Student: The target is large ribosomal subunit protein uL18 from Spirochaetota: MDKKKEKLFRRKSKIRSKISGSAEKPRLTVYKSQRYIYAQIINDQDGKTICSAYTGELVSADEKKNTKSFKNIDYAVKLGKLIADKALKNNIQNIVFDRNGKIYHGRIKSLAEAARQNGLKF

The starting binder is this nanobody, numbered sequentially: EVQLLESGGGLVQAGDSLRLSCAASGRTSELYVVGWFRQAPGKEREFVAAIYWFFGNTYYADSVKGRFTISRDNAKNTVYLQMNSLKPEDTAIYYCAAVVGMGEVNVRREEYYDYWGQGTQVTVSS

Predicted starting complex, target first:
Amino acid sequence: MDKKKEKLFRRKSKIRSKISGSAEKPRLTVYKSQRYIYAQIINDQDGKTICSAYTGELVSADEKKNTKSFKNIDYAVKLGKLIADKALKNNIQNIVFDRNGKIYHGRIKSLAEAARQNGLKF
Amino acid sequence: EVQLLESGGGLVQAGDSLRLSCAASGRTSELYVVGWFRQAPGKEREFVAAIYWFFGNTYYADSVKGRFTISRDNAKNTVYLQMNSLKPEDTAIYYCAAVVGMGEVNVRREEYYDYWGQGTQVTVSS
Repeated sequence: MDKKKEKLFRRKSKIRSKISGSAEKPRLTVYKSQRYIYAQIINDQDGKTICSAYTGELVSADEKKNTKSFKNIDYAVKLGKLIADKALKNNIQNIVFDRNGKIYHGRIKSLAEAARQNGLKF
Repeated sequence: EVQLLESGGGLVQAGDSLRLSCAASGRTSELYVVGWFRQAPGKEREFVAAIYWFFGNTYYADSVKGRFTISRDNAKNTVYLQMNSLKPEDTAIYYCAAVVGMGEVNVRREEYYDYWGQGTQVTVSS
């Protein structure tokens, strides 16, 4: 039995359930797959995606053929700018940033700071 | 292009538990939301629960909060609905449904769901 994995899972789930977004102050959350970073701005009251983006939107079809993944710090910065632009087009300036229990550092920090630089308040 | 197959329905007594499964097949790489809806005899179909596939966040109808839990196994492309403390009013056909592609979605509204399973009957006797 891997007690370390069980404890991490419990802490991650507990933190995620406590951070909630509303229509007026939705939640910005991030998911990292093997190849991409995904961002979602969501109203948890209705389970409603207000807007979303991923790093694959930032690159051409040729670049997708030649590169294994699009999830480094440079792409995190670009994604932060993109999700902020989409939020502003949807009249969203105030958000709650959800780290999903991760340390505010590296790609997560770069994405969040780029979003803040591009007009989101949090 | 996505097929959904529900299983796990049946007849149980009030207070019992039951677990429904929804296996997704086809082009599942773009699954965004998987949800459960139910329709009791003579009633409109209603939202039960949903999960965002990648992000993992979950949402429930008020009538099932605290009793039902939705979860997923990404490796099996399967979503589960654990139904505890079942009541006769939970009797219904339970439908699995999916949203494909990121975008604007309200998980509680059935019109956002692109693909639907055939349903599985759950009957809770008193």

Tutor: All structures and binding effects here are predictions, not measurements, and may be mistaken.

Student: Is the glutamate 104 to glutamine variant predicted to bind more tightly than the starting design?

Tutor: Yes, more tightly. In the binder's CDR3, glutamate only grazes the target's Thr49. Glutamine hydrogen-bonds to the target's Asn90 and Ile50 backbone, probably helped by an amide that can donate hydrogen bonds. The binder's Gly103 also gains a backbone hydrogen bond to target Ser52. This variant becomes the template, the design on which the next step builds.

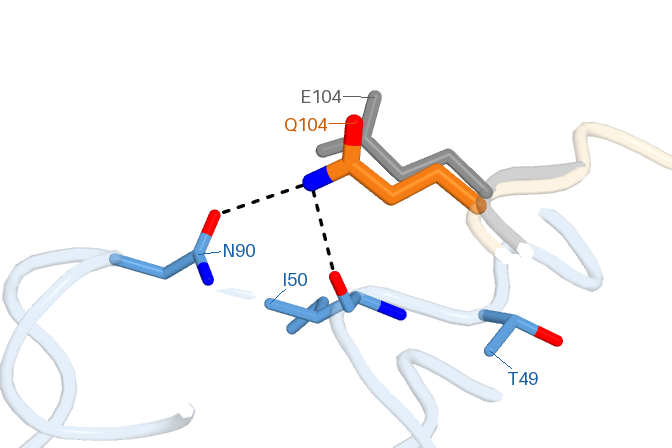
Glutamate 104 to glutamine, with the old side chain gray, the new one orange, and target residues Thr49, Ile50 and Asn90 blue. Here and below, any dashes link polar atoms that lie close in one sampled model; some don't hold up in repeat predictions, and the text doesn't count them.

Student: With tyrosine 59 to threonine and glycine 103 to alanine, would predicted binding suffer?

Tutor: Yes, severely. Tyr59 in CDR2 rests against the target's Ile42, Asp44 and Gly47 and hydrogen-bonds to Asp44, while Gly103 bonds to target Ser52. The variant cannot be placed reliably on the target. Threonine may be too short, but either mutation could be responsible.

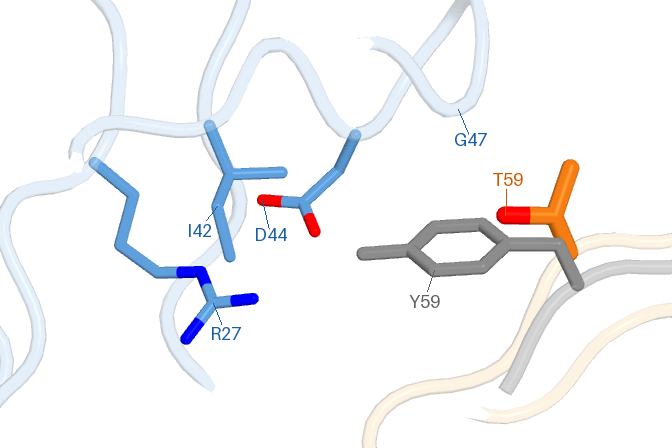
Tyrosine 59 to threonine, with target residues Arg27, Ile42, Asp44 and Gly47.

Student: Do asparagine 106 to lysine and arginine 108 to asparagine bring about stronger predicted binding?

Tutor: No, it weakens. In CDR3, Asn106 lies against the target's Lys48, so lysine there brings positive charges together. Arg108 contacts the target's Asp46 and hydrogen-bonds to its backbone, whereas asparagine hardly reaches it. Binder Gly103 also loses its bond to target Ser52. Both repulsion and lost contact may contribute.

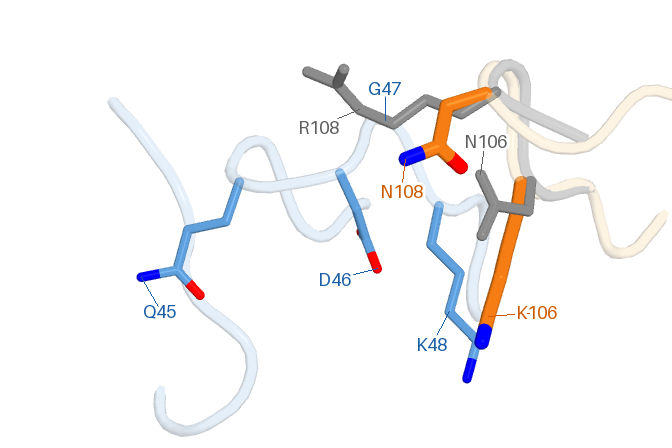
Asparagine 106 to lysine and arginine 108 to asparagine, with target residues Gln45 through Lys48.

Student: True or false: glutamine 104 to tyrosine would cost some predicted binding.

Tutor: True, some is lost. Tyrosine leans on the target's Lys48 and Ile50 and hydrogen-bonds to Lys48, but gives up glutamine's bonds to Asn90 and the Ile50 backbone. Those appear to be worth more.

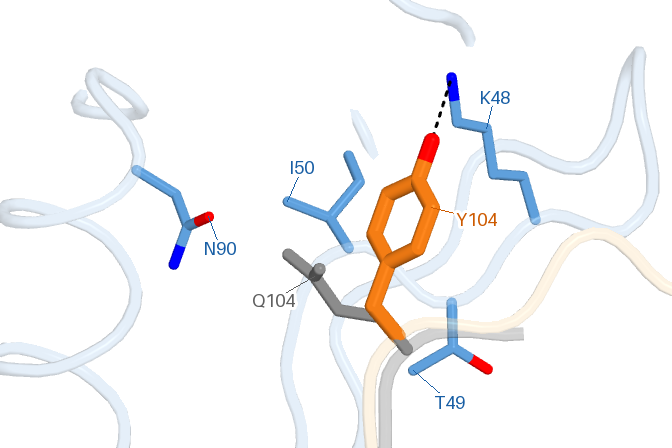
Glutamine 104 to tyrosine, with target residues Lys48, Thr49, Ile50 and Asn90.

Student: Were the binder to carry tyrosine 32 to serine, tyrosine 59 to histidine and valine 105 to tyrosine, how would it fare?

Tutor: Likely far worse than the template. Tyr32 in CDR1 normally hydrogen-bonds to the target's Gln40 and Thr49, Tyr59 to its Asp44, and Val105 pairs backbone to backbone with its Thr49. No dependable arrangement emerges for the variant, and the mutations' effects cannot be separated.

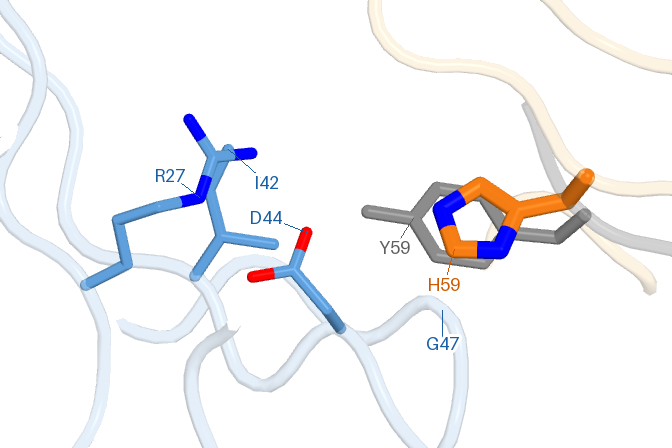
Tyrosine 59 to histidine, with target residues Arg27, Ile42, Asp44 and Gly47.

Student: Can the glycine 103 to aspartate variant out-bind the template?

Tutor: No, it is predicted to fall short. Glycine's backbone bond to the target's Ser52 gives way to faint contact with Thr49 and Ser52, and the binder's Met102 leaves target Tyr54. This stretch of CDR3 may need glycine's small size or flexibility.

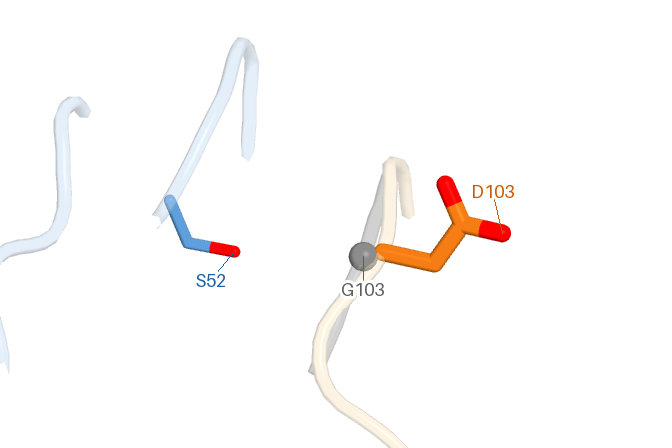
Glycine 103 to aspartate, with target residue Ser52.

Student: Does the variant with phenylalanine 54 to isoleucine and aspartate 114 to alanine bind more tightly in the predictions?

Tutor: Yes, more tightly, and it becomes the template. Isoleucine in CDR2 meets the target's Tyr31 and Tyr38 as phenylalanine does, and position 114 in CDR3 has no lasting contact either way. The binder's Asn57 gains a hydrogen bond to target Gln40, which may help, though binder Tyr52, Phe55 and Gly103 lose interactions with target Gln40, Val30 and Ser52, respectively. Neither mutation can be credited alone.

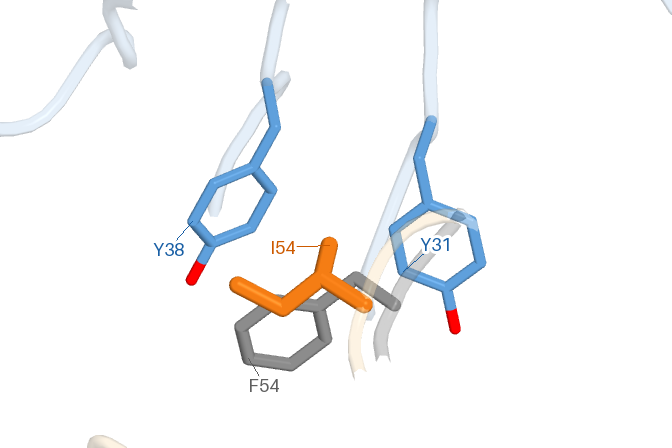
Phenylalanine 54 to isoleucine, with target residues Tyr31 and Tyr38.

Student: With phenylalanine 55 to tryptophan, glycine 103 to threonine and asparagine 106 to aspartate, would predicted binding suffer?

Tutor: Yes, greatly. Tryptophan in CDR2 covers the same target residues as phenylalanine: Thr29, Tyr31, Tyr38, Ala39 and Gln40. Position 103 stays marginal, aspartate settles against target Lys48, and binder Arg108 gains a salt bridge to target Asp46. However, the binder's Tyr32 loses its bond to target Gln40 and its packing against Thr49. Added bulk may shift the loops, though no single cause is isolated.

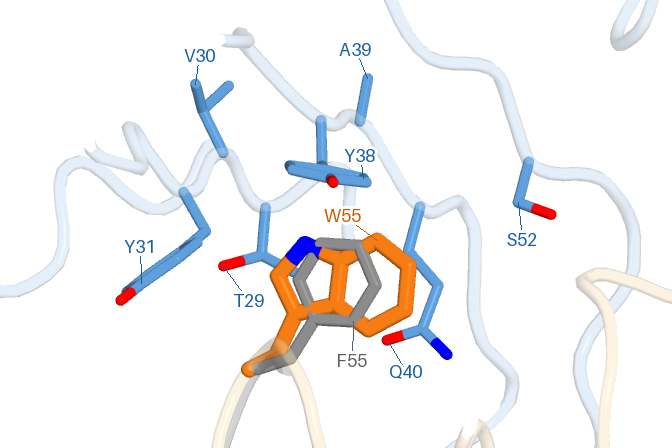
Phenylalanine 55 to tryptophan, with target residues including Thr29, Tyr31, Tyr38 and Gln40.

Student: Do threonine 28 to serine, tryptophan 53 to valine and tyrosine 112 to glutamate bring about stronger predicted binding?

Tutor: Yes, it strengthens, and all three join the template. These positions, in CDR1, CDR2 and CDR3 respectively, make no persistent target contact before or after, so the contacts do not explain the gain.

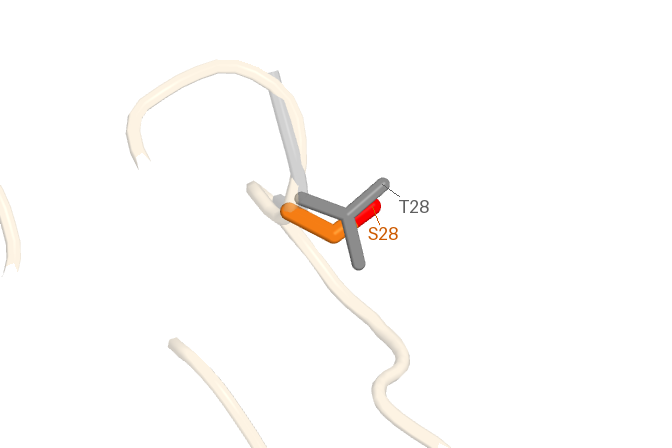
Threonine 28 to serine, with no target residue near enough to draw.

Student: True or false: tyrosine 32 to phenylalanine would cost some predicted binding.

Tutor: False; it is roughly retained. The hydrogen bonds to the target's Gln40 and Thr49 disappear, and binder Phe55 loses touch with target Thr29, but the ring at 32 still presses on Thr49. That suggests the ring matters more than the hydroxyl. With no gain, the template keeps tyrosine.

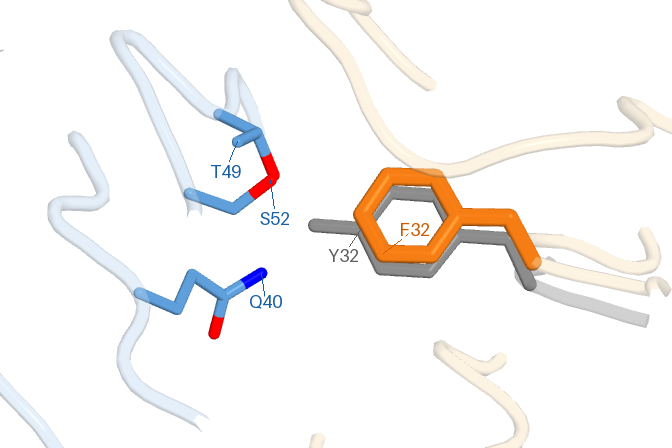
Tyrosine 32 to phenylalanine, with target residues Gln40, Thr49 and Ser52.

Student: Were the binder to carry glutamine 104 to glycine and asparagine 106 to valine, how would it fare?

Tutor: Likely worse than the template. Glycine cannot supply glutamine's bonds to the target's Ile50 and Asn90, a plausible cause. Valine keeps asparagine's contact with target Lys48, but binder Arg108 comes away from target Asp46, so this step alone cannot assign the loss.

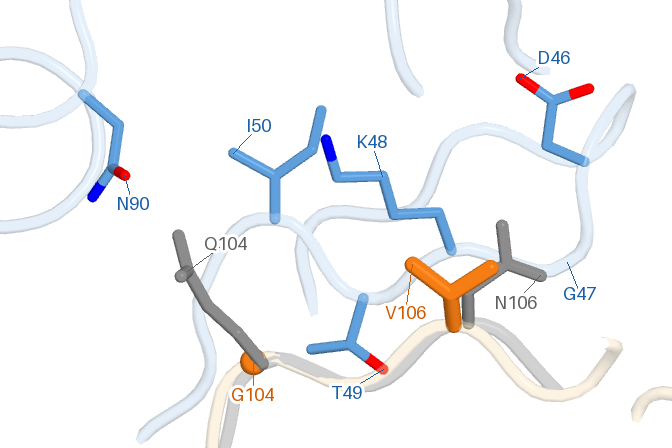
Glutamine 104 to glycine and asparagine 106 to valine, with target residues Asp46 through Ile50 and Asn90.

Student: Can the arginine 108 to tyrosine variant out-bind the template?

Tutor: No, its predicted binding falls short. Tyrosine still touches the target's Asp46 but lacks the hydrogen bond to its backbone, and binder Asn106 leaves target Lys48. A flexible, positive side chain may suit this acidic loop better.

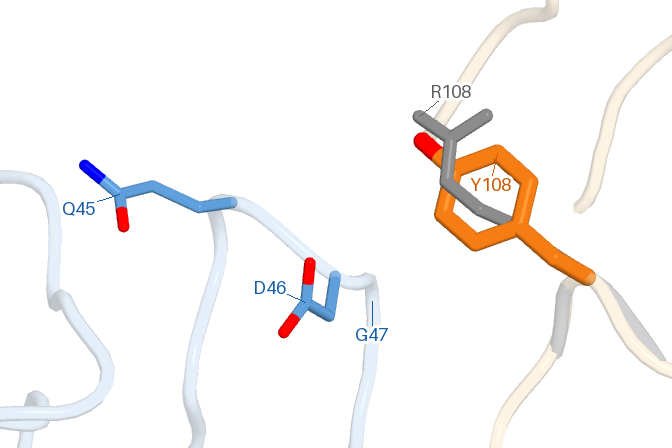
Arginine 108 to tyrosine, with target residues Gln45, Asp46 and Gly47.

Student: Is the variant with tyrosine 52 to glutamate and valine 105 to leucine expected to bind more tightly?

Tutor: No, far less tightly. Tyr52 in CDR2 sits against the target's Ile42 and Thr49, hydrogen-bonding to Thr49 and to the backbone of Gly47 and Thr49. Glutamate trades all that for a bond to Gln40, and binder Tyr32 and Tyr59 lose their hold on target Thr49 and Ile42, respectively. Leucine preserves valine's backbone pairing with Thr49, so losing the tyrosine is the likelier cause, though unproven.

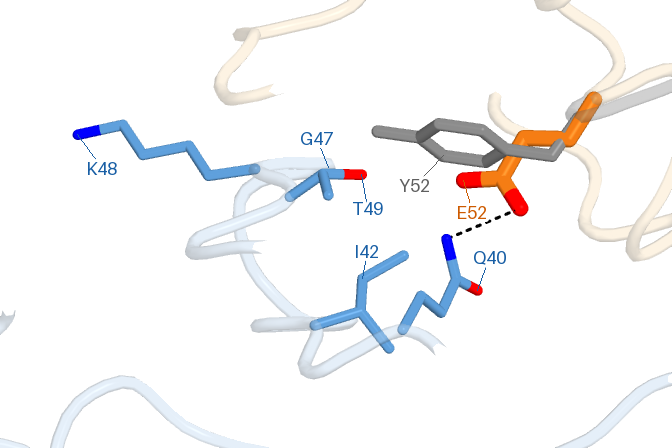
Tyrosine 52 to glutamate, with target residues Gln40, Ile42 and Gly47 through Thr49.

Student: With glycine 103 to asparagine and arginine 108 to glycine, would predicted binding suffer?

Tutor: Yes, it would. Position 103 only skims the target's Thr49 and Ser52 either way, while glycine at 108 gives up arginine's grip on target Asp46. That loss, altered loop flexibility, or both could be responsible.

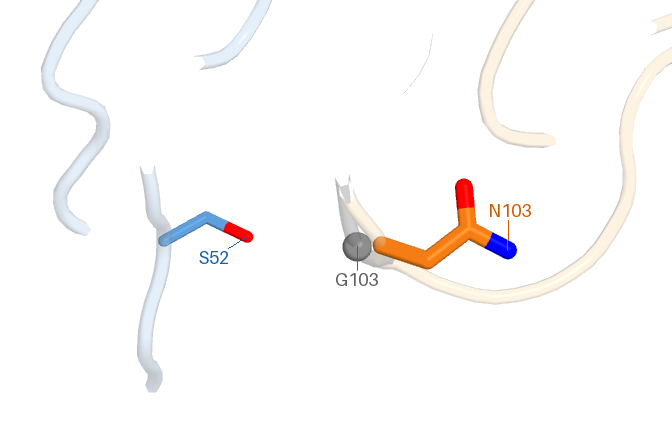
Glycine 103 to asparagine, with target residue Ser52.

Student: Does tyrosine 52 to valine bring about stronger predicted binding?

Tutor: No, it weakens sharply. Valine only brushes the target's Gln40 and Thr49, losing tyrosine's packing and hydrogen bonds. New backbone bonds from binder Gly103 and Val105 to target Thr49 do not compensate. This step isolates position 52, which seems to need tyrosine's reach, ring and hydroxyl in some combination.

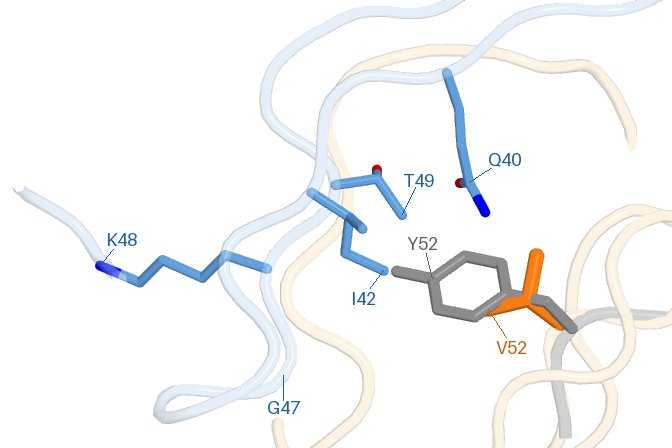
Tyrosine 52 to valine, with target residues Gln40, Ile42 and Gly47 through Thr49.

Student: True or false: tyrosine 32 to proline would cost some predicted binding.

Tutor: True, a great deal is lost. Proline keeps none of tyrosine's contacts with the target's Gln40 and Thr49, and binder Met102 lifts off target Ser52 and Ala53. Since phenylalanine is tolerated, the likely problem is the missing ring or proline's constraint on the backbone.

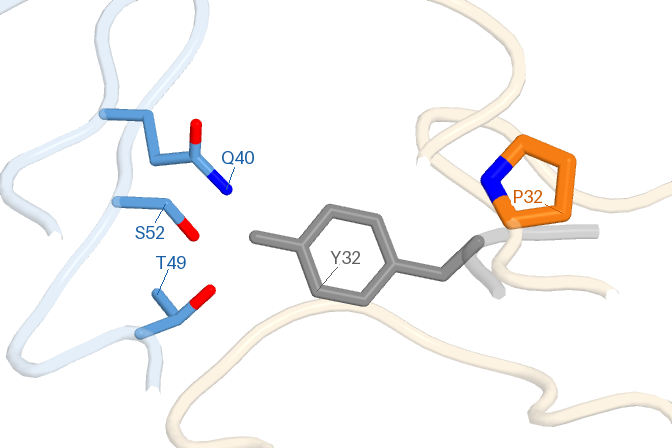
Tyrosine 32 to proline, with target residues Gln40, Thr49 and Ser52.

Student: Were the binder to carry serine 28 to threonine, asparagine 106 to valine and alanine 114 to glycine, how would it fare?

Tutor: Likely on par with the template, which stays unchanged. Positions 28 and 114 still have no stable target contact, and valine replaces asparagine against target Lys48. Binder Arg108 again leaves target Asp46, now without evident cost, so that contact alone may not explain the preference for arginine. This also points toward glutamine 104 to glycine as the costly partner in the earlier pairing with valine.

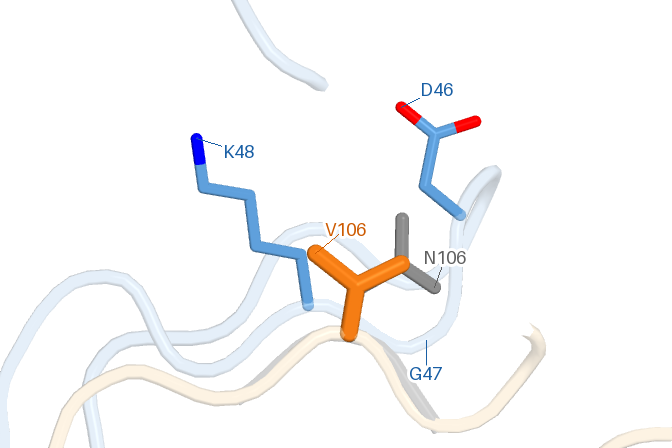
Asparagine 106 to valine, with target residues Asp46, Gly47 and Lys48.

Student: Which design is best overall?

Tutor: The template carrying threonine 28 to serine, tryptophan 53 to valine, phenylalanine 54 to isoleucine, glutamate 104 to glutamine, tyrosine 112 to glutamate and aspartate 114 to alanine. It is predicted to bind far better than the starting design, with a confidently modelled interface.

Its sequence is: EVQLLESGGGLVQAGDSLRLSCAASGRSSELYVVGWFRQAPGKEREFVAAIYVIFGNTYYADSVKGRFTISRDNAKNTVYLQMNSLKPEDTAIYYCAAVVGMGQVNVRREEEYAYWGQGTQVTVSS

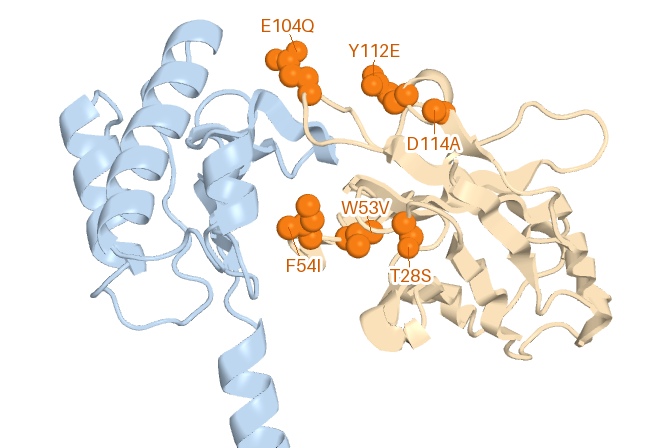
The whole final complex, with the target pale blue, the binder pale orange and side chains that differ from the start as orange spheres.

Student: What does this target want from a binder?

Tutor: The predictions favor aromatic and hydrophobic side chains across the target's strands. The clearest cases are tyrosine at binder position 52, bonding to target Gly47 and Thr49, and tyrosine or phenylalanine at 32, against Thr49. The binder's Ile54, Phe55 and Met102 gather around target Tyr38, and its Tyr59 reaches target Asp44, though no step tests these individually.

In CDR3, they favor glutamine at 104 for its bonds to the target's Ile50 and Asn90, glycine at 103, and arginine at 108 near the acidic loop. The backbones of binder Val105 and Val107 pair with target Thr49 and Gly47, and position 106 appears to accept asparagine or valine.

They disfavor removing the rings at 32 and 52 and replacing Gly103, Gln104 or Arg108. Less certainly, because the mutations come in groups, they also argue against shrinking Tyr59, enlarging Phe55 or placing a positive charge beside the target's Lys48.